# Side-chain replacements in a minibinder against a Pseudomonadota transcriptional regulator

The target was a transcriptional regulator from Pseudomonadota, possibly a single domain of it.

Target sequence: MNSNIRGACLQPAGPHFQRPSGDEVREVLHLAGFTAGQASRAVGLGAQGDRTVRRWISEESAIPYACWALLCEFAGLGCIWKSD

Starting binder sequence: SSPEEERFRRIARKLLEIMLSQLERYRKGKMSREEAEKVLADARKVVEKNPKNKLAKENFEKIEAKFKAALA

This is the structural model for those sequences.
């Protein structure tokens, strides 16, 4: 059931990495069982972090690689920063 | 320490781990200069979003210096 997240998003940063879409961010939160607020705290955001997470989902802002990598780990998708 | 302080320490350690892994990839030629600069800029955004995590900021400043030396 992880077909909703492209494999190109599940690898270390580099020429083959593709940033997740907002829908892929939403899917990773679902897999981790996180609300936007829980995701915010898990990746180290401070005040107003739930708003920041929602902006990643709406694609108003791009999710930082480190945040995406952490969410993938919480979602059980592995440590993507060392997947090769 | 409090649960919040433990969470901050865990996050700081994970960010450092991710960054050191990405720096090593750059040193091995698996990442372009532009990609390395983007990874560094992204990590700065994370650290700046929670200034209360002083350990993460201290770790970032050290790894930023290593990135910049490698990028020179």
């Amino acid at each position: 059931m992880n077909s909703n997240i492209r494999g190109a998003c599940l690898q270390p940063a580099g020429p083959h990495f593709q940033r997740p879409s907002g829908d892929e961010v939403r899917e990773v939160l679902h897999l981790a069982g996180f609300t936007a607020g829980q995701a915010s705290r898990a990746v180290g955001l401070g005040a107003q972090g739930d708003r920041t997470v929602r902006r990643w989902i709406s694609e108003e802002s791009a999710i930082p690689y480190a945040c995406w990598a952490l969410l993938c780990e919480f979602a059980g998708l592995g440590c993507i920063w060392k997947s090769d | 320490s409090s649960p919040e302080e433990e969470r901050f320490r865990r996050i700081a350690r994970k960010l450092l781990e991710i960054m050191l892994s990405q720096l090593e990839r750059y040193r091995k030629g698996k990442m372009s200069r532009e990609e390395a600069e983007k990874v560094l800029a992204d990590a700065r955004k994370v650290v700046e979003k929670n200034p209360k995590n002083k350990l993460a900021k201290e770790n970032f400043e050290k790894i930023e210096a290593k990135f910049k030396a490698a990028l020179a």

Every structure and effect reported here was computed from a model of the interface, and none was measured.

## 1. I18R+R25Y+N50S

After I18R+R25Y+N50S, the binder was predicted to bind far more loosely than the starting sequence, which remained the template, the best design so far. Binder I18 had rested on target Y65, A66, L70 and W81, R25 had formed a salt bridge with target D84, and N50 had lain against target L45 and G46. The variant could not be placed reliably. Introducing charge into a hydrophobic patch at position 18 was a plausible cause, though not an isolated one.

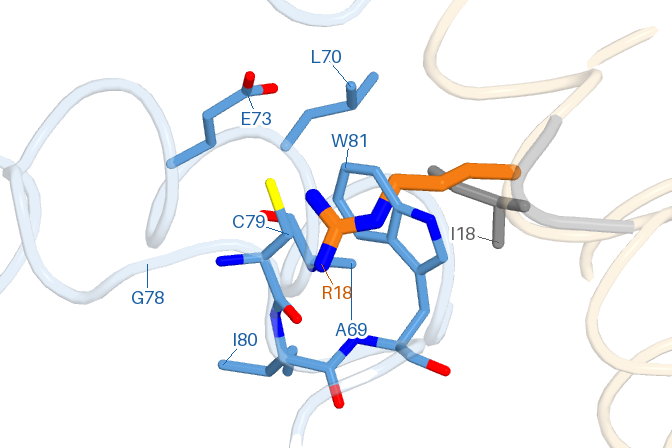
I18R laid onto the earlier pose, with the old side chain gray, the new one orange, and target A69, L70, E73 and W81 among the residues in blue. Dashes in these pictures mark polar contacts in a single prediction; the discussion ignores those that don't recur across predictions.

## 2. R7E+E35S+N59V

With R7E+E35S+N59V in place, the modelled target was engaged far worse than by the template. In the binder's first helix, position 7 lost its hydrogen bond to the backbone of target R41. In the second, the short S35 only grazed target G14 and P15, where glutamate had packed. Position 59, in the third helix, had no lasting contact in either form. The separate costs were unresolved.

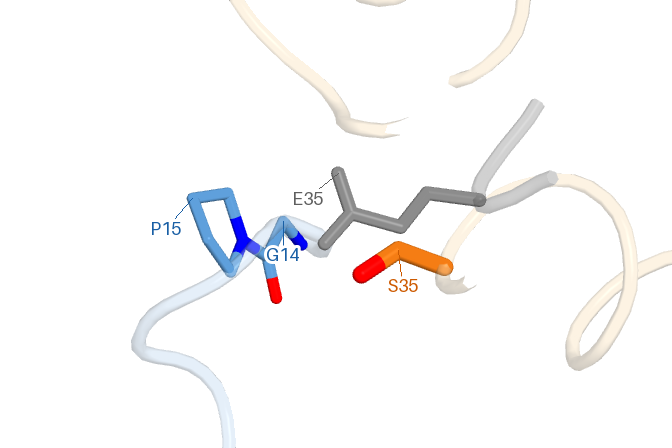
E35S beside target G14 and P15.

## 3. K14N+S21I+M31Q

The K14N+S21I+M31Q variant was a much weaker predicted binder than the template. Binder N14 still reached target L70, but a neutral hydrogen bond replaced lysine's salt bridge to target E73. Binder I21 lay against target K82, without serine's hydrogen bond to the target W81 backbone. These polar losses may have outweighed the new bond from binder Q31 to the target A13 backbone.

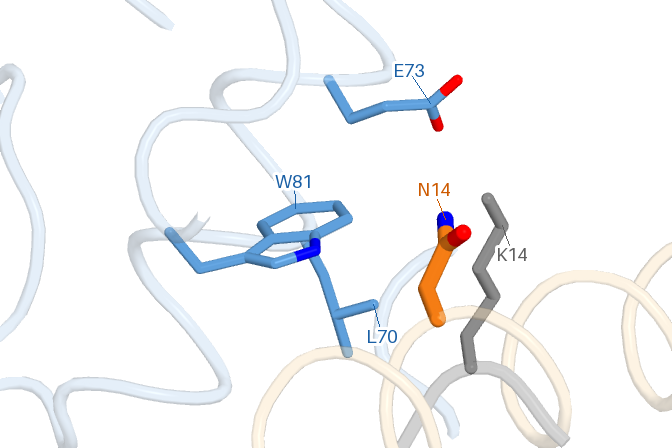
K14N with target L70, E73 and W81.

## 4. S21M

Predicted affinity after S21M stood below that of the template. Methionine packed against target W81 where serine had bonded to its backbone, and binder D42 lost its salt bridge to target R19. A long side chain may have fitted poorly where the first helix passed close to the target.

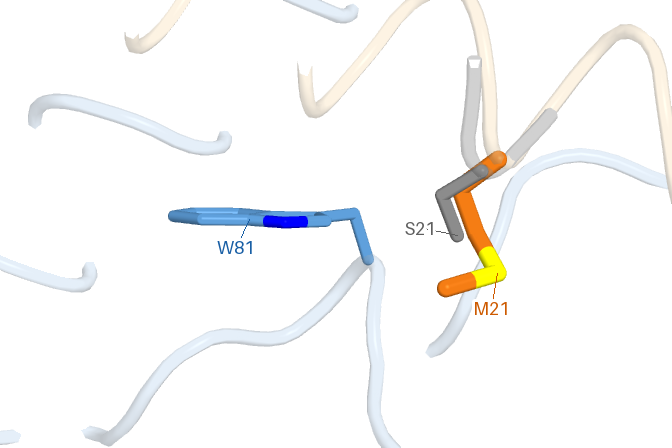
S21M next to target W81.

## 5. S21A+R25A

Computationally, the binder carrying S21A+R25A bound very unfavorably compared with the template. Binder A21 touched target W81 and binder A25 touched target A13, but neither methyl group could keep the hydrogen bonds to those backbones. Arginine's contacts with target P12 and D84 vanished, as did the bond from binder Q22 to target A13. Dismantling the polar network around binder R25 was a likely contributor.

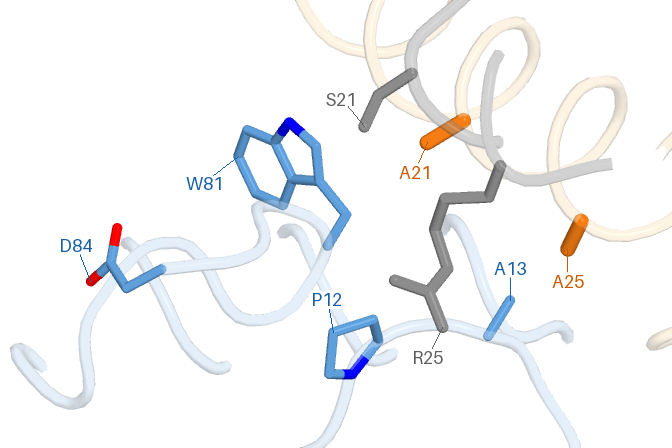
R25A and S21A with target P12, A13, W81 and D84.

## 6. R7E+S21A+M31L

After R7E+S21A+M31L, the binder was expected to bind more tightly, and it became the template. Binder E7 and A21 only brushed target R41 and W81, respectively, while L31 preserved the binder loop's packing against target A13. Binder R10 newly bonded to the target A42 backbone and rested on target F74.

No single replacement could be credited. However, R7E and S21A were tolerated here, which suggested that their companions had driven the losses in designs 2 and 5.

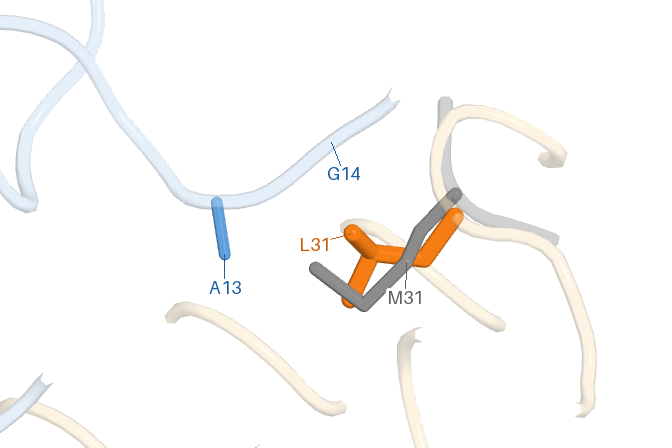
M31L beside target A13 and G14.

## 7. E7Q+E35Q+E48K

With E7Q+E35Q+E48K in place, predicted engagement of the target was worse than with the template. Binder Q7 and Q35 gained hydrogen bonds to the backbones of target R41 and G14, respectively, but binder R10 lost its bond to target A42. Position 48 stayed out of steady contact. Each replacement also removed a negative charge, a change whose effect could not be separated from the local ones.

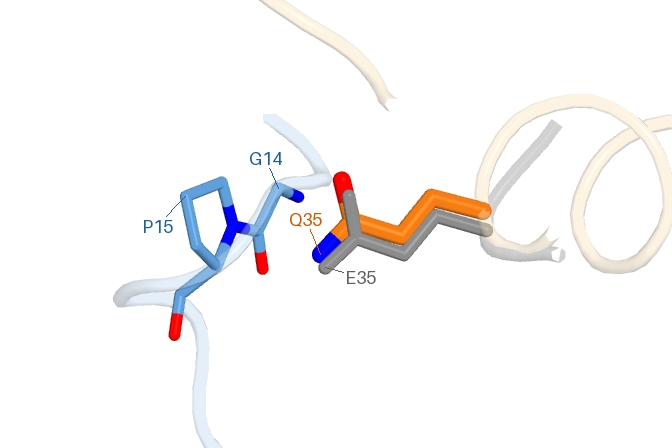
E35Q with target G14 and P15.

## 8. I18L+K49T

The I18L+K49T variant was computed to be a far weaker binder than the template, with no dependable binding geometry. Binder I18 had occupied the patch around target L70 and W81, and K49 had lain along target L45, its backbone bonded to that of target G46. Leucine is as hydrophobic as isoleucine but branches differently, so shape may have mattered. Threonine, shorter than lysine and less suited to helices, could equally have been responsible.

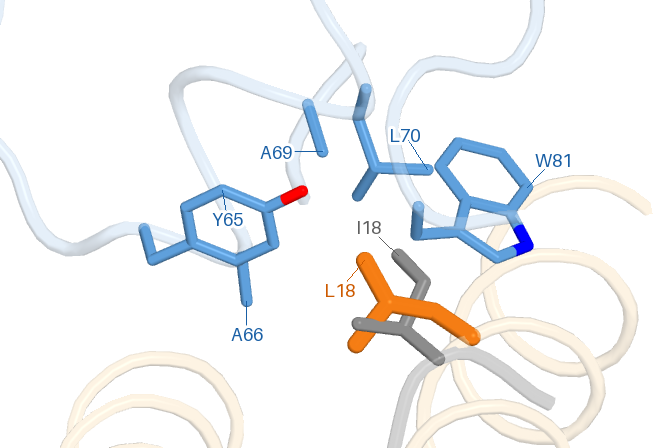
I18L among target Y65, A66, A69, L70 and W81.

## 9. K14A+E17D+R25Y

Modelled affinity after K14A+E17D+R25Y fell far below that of the template, and the binder's placement was uncertain. Binder K14 and E17 had formed salt bridges with target E73 and K82, respectively, and R25 had bonded to the target A13 backbone. Alanine removed a charge, aspartate shortened another's reach, and tyrosine lacked arginine's guanidinium group, so the first helix probably lost support along its length.

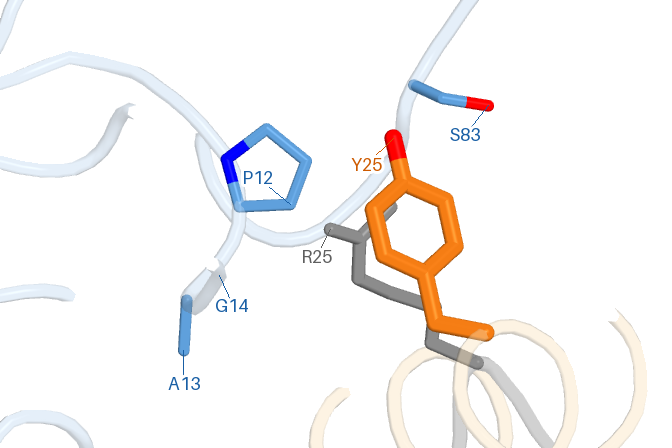
R25Y with target P12, A13, G14 and S83.

## 10. E7R

Computationally, the binder carrying E7R compared unfavorably with the template. The restored arginine again packed against target R41 and bonded to its backbone, while binder R10 released target A42 and F74. This reversion isolated a preference for glutamate over arginine, perhaps because an acid better complemented the positive charge of target R41.

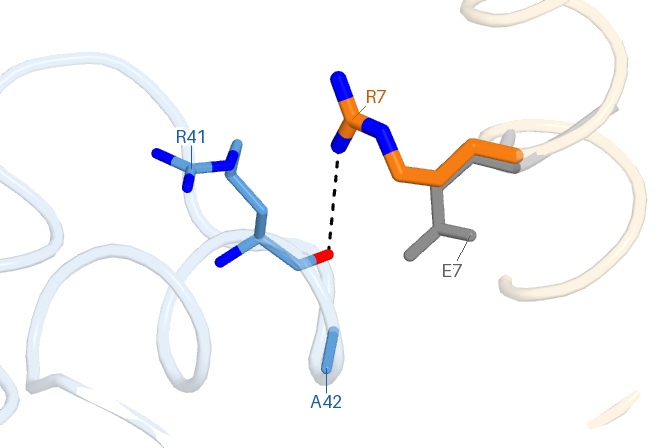
E7R beside target R41 and A42.

## 11. L15M+N50Q

After L15M+N50Q, binding was predicted to be much looser than the template's. Binder L15 had scarcely reached target A66, whereas methionine met target A66, C67 and L70. Binder Q50 kept asparagine's contact with target L45 and bonded to the target G44 backbone. Meanwhile, binder R10 lost its contacts and binder D42 its bond to target Y65. The longer side chains may have shifted the binder, although the contacts did not clearly explain so large a drop.

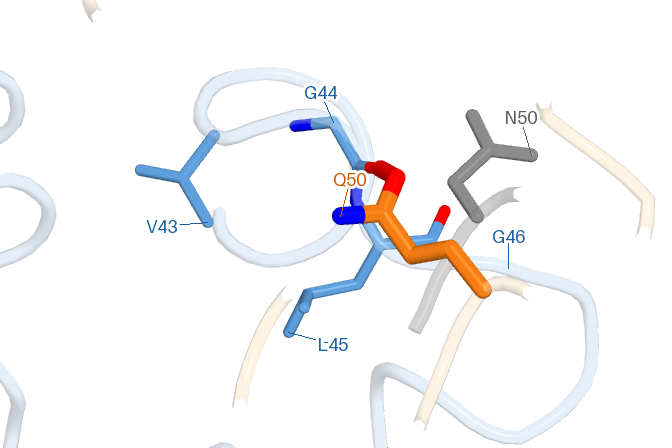
N50Q with target V43, G44, L45 and G46.

## 12. R10M+I11K

With R10M+I11K in place, the modelled target was held far less well than by the template, and no trustworthy arrangement emerged. Methionine could not reproduce the side-chain hydrogen bonding of binder R10, which had reached the target A42 backbone. Lysine put a charge where binder I11 had covered target V43 and G44, a nonpolar surface unlikely to repay its loss of water.

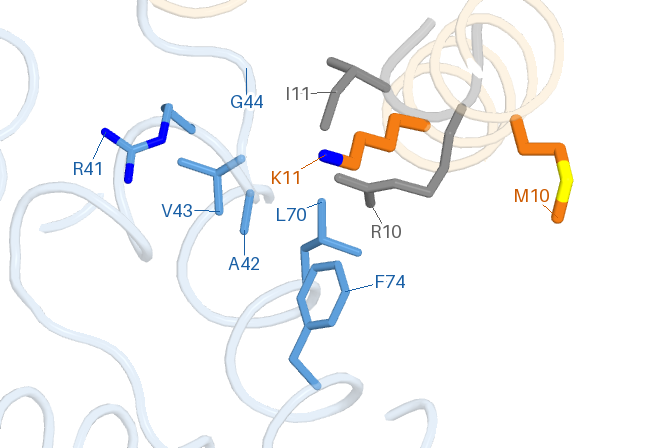
I11K and R10M with target R41, A42, V43, G44, L70 and F74.

## 13. Q22N+L31V+E35V

The Q22N+L31V+E35V variant was a far weaker predicted binder than the template and could not be positioned with confidence. Binder Q22 had bridged the backbones of target A13 and W81, while binder L31 and E35 had covered the target loop from A13 to P15. Every replacement shortened a side chain, which may have left that loop out of reach.

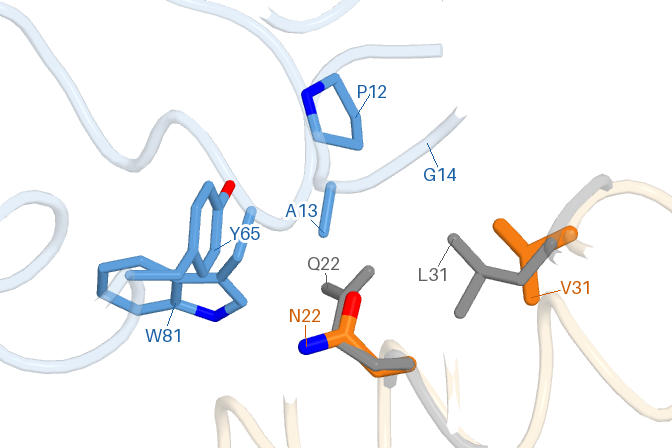
Q22N and L31V with target P12, A13, G14, Y65 and W81.

## 14. E7D+E17N

Expected affinity after E7D+E17N stood far below the template's. Binder D7 kept its charge but lost even the slight contact with target R41, and binder R10 left target F74. Binder E17 had hydrogen-bonded to target W81 and paired with target K82, whereas the shorter, neutral asparagine only skimmed the tryptophan. Position 17 changed more visibly, but its share was not isolated.

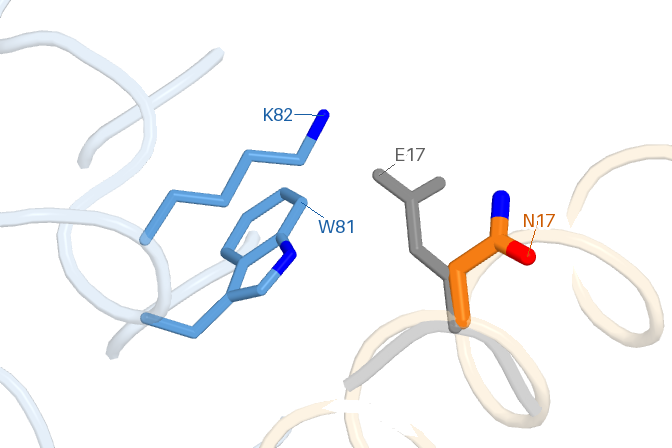
E17N beside target W81 and K82.

## 15. A36L

Computationally, the binder carrying A36L bound favorably compared with the template and replaced it. Neither side chain at this second-helix position made steady contact with the target, so the effect appeared indirect, possibly through packing within the binder. Binder F8, I11 and L15 gained contacts with target G44, A42 and A66, respectively, and I11 left target G44. Binder R10 lost target A42 and F74, indicating that those contacts were dispensable.

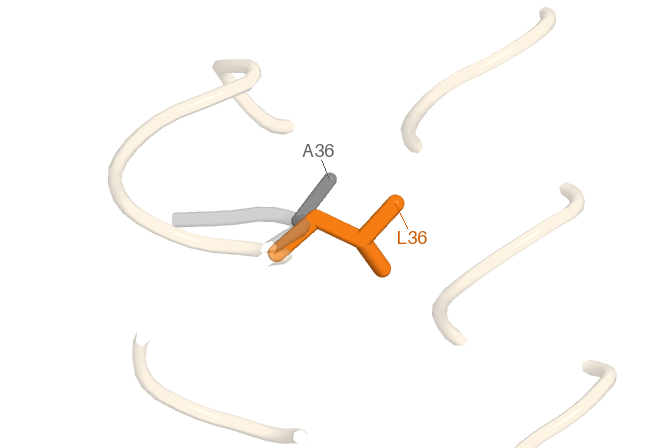
A36L, with no target residue near enough to be drawn.

## 16. K14Y+L31M+N50H

After K14Y+L31M+N50H, the binder was predicted to bind far more loosely than the template, with no reliable placement. Tyrosine could not maintain the salt bridge from binder K14 to target E73, and histidine put a ring where binder N50 had bonded to target T52. Methionine at position 31 had packed against target A13 in the starting binder, as leucine did afterwards, making it the least likely cause.

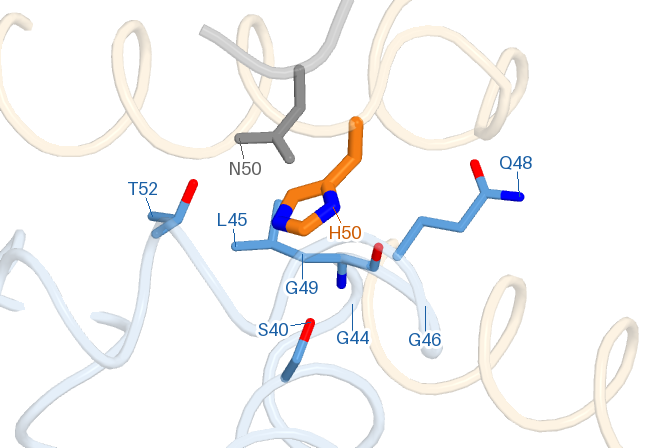
N50H laid onto the earlier pose, near target G44, L45, G46 and T52.

## 17. E7Q

With E7Q in place, computed engagement of the target was far worse than with the template. Glutamine bonded to the backbone of target R41, which glutamate had hardly touched. Packing shifted elsewhere: binder F8 yielded target G44 to binder I11, and binder L15 left target A66 and L70. Since the two side chains are similar in size, the result suggested that negative charge mattered more here than a backbone hydrogen bond.

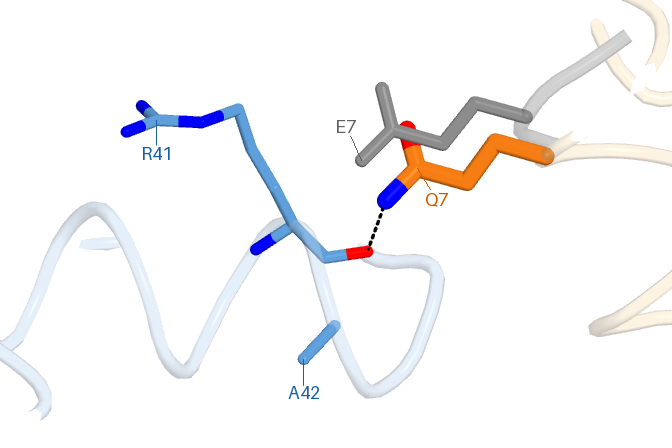
E7Q with target R41 and A42.

## 18. I11Y+M19L

The I11Y+M19L variant was a stronger predicted binder than the template and was retained. Binder I11 had touched target A42 and V43, whereas tyrosine spanned target V43, G44 and L70. Binder L19 gave up methionine's contact with target A66, and binder F8 and L15 also lost packing. However, binder E7 settled against target R41, and binder Q22 bonded to the target W81 backbone. The ring's broader reach plausibly helped, although neither replacement was tested alone.

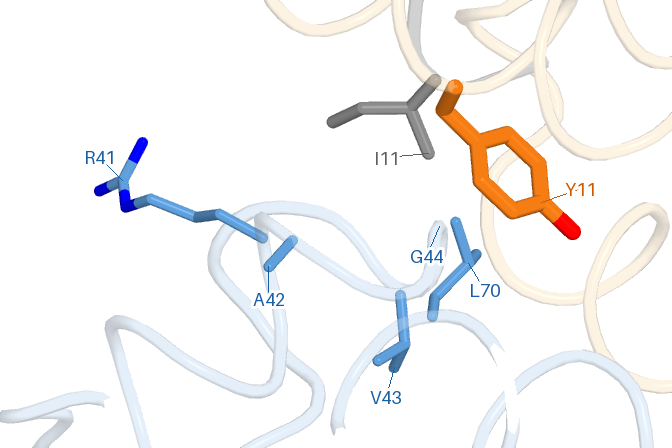
I11Y among target R41, A42, V43, G44 and L70.

## The final design and the target's preferences

Design 18 was the best overall, carrying R7E+I11Y+M19L+S21A+M31L+A36L. Its interface was modelled with confidence, and its predicted binding was far better than that of the starting binder.

Final sequence: SSPEEEEFRRYARKLLEILLAQLERYRKGKLSREELEKVLADARKVVEKNPKNKLAKENFEKIEAKFKAALA

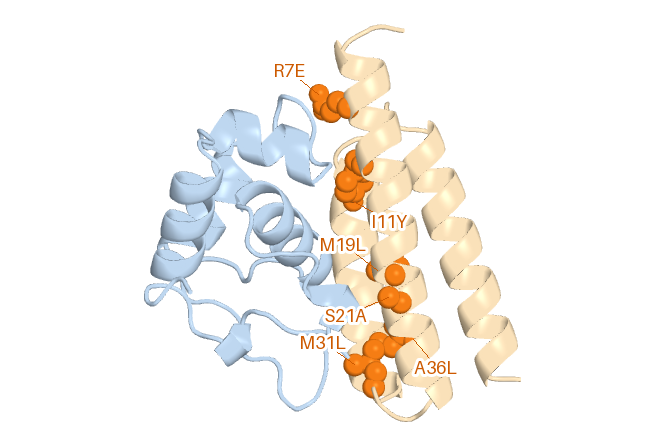
The final complex, with the target pale blue, the binder pale orange and side chains differing from the start as orange spheres.

The predictions favored a first helix with hydrophobic anchors: I18 on target Y65, A66, L70 and W81, and Y11 across target V43, G44 and L70. Long polar side chains accompanied them. Binder E7, K14 and R25 paired with target R41, E73 and D84, respectively, and binder Q22 linked the target A13 and W81 backbones. Beyond that helix, binder L31 and E35 covered target A13 and G14, binder D42 met target P64, and binder V46, K49 and N50 gathered around target L45.

Single replacements most directly supported glutamate at binder position 7 and leucine at position 36, outside the interface, and argued against methionine at position 21, where small residues fared best. Combined replacements gave less specific warnings against charge at binder positions 11 and 18, removal of K14 or R25, shortening of E17, Q22 or E35, and replacement of N50. Extra hydrogen bonds or packing did not reliably improve predicted binding, which tended to favor complementary charge, sufficient reach and a close hydrophobic fit.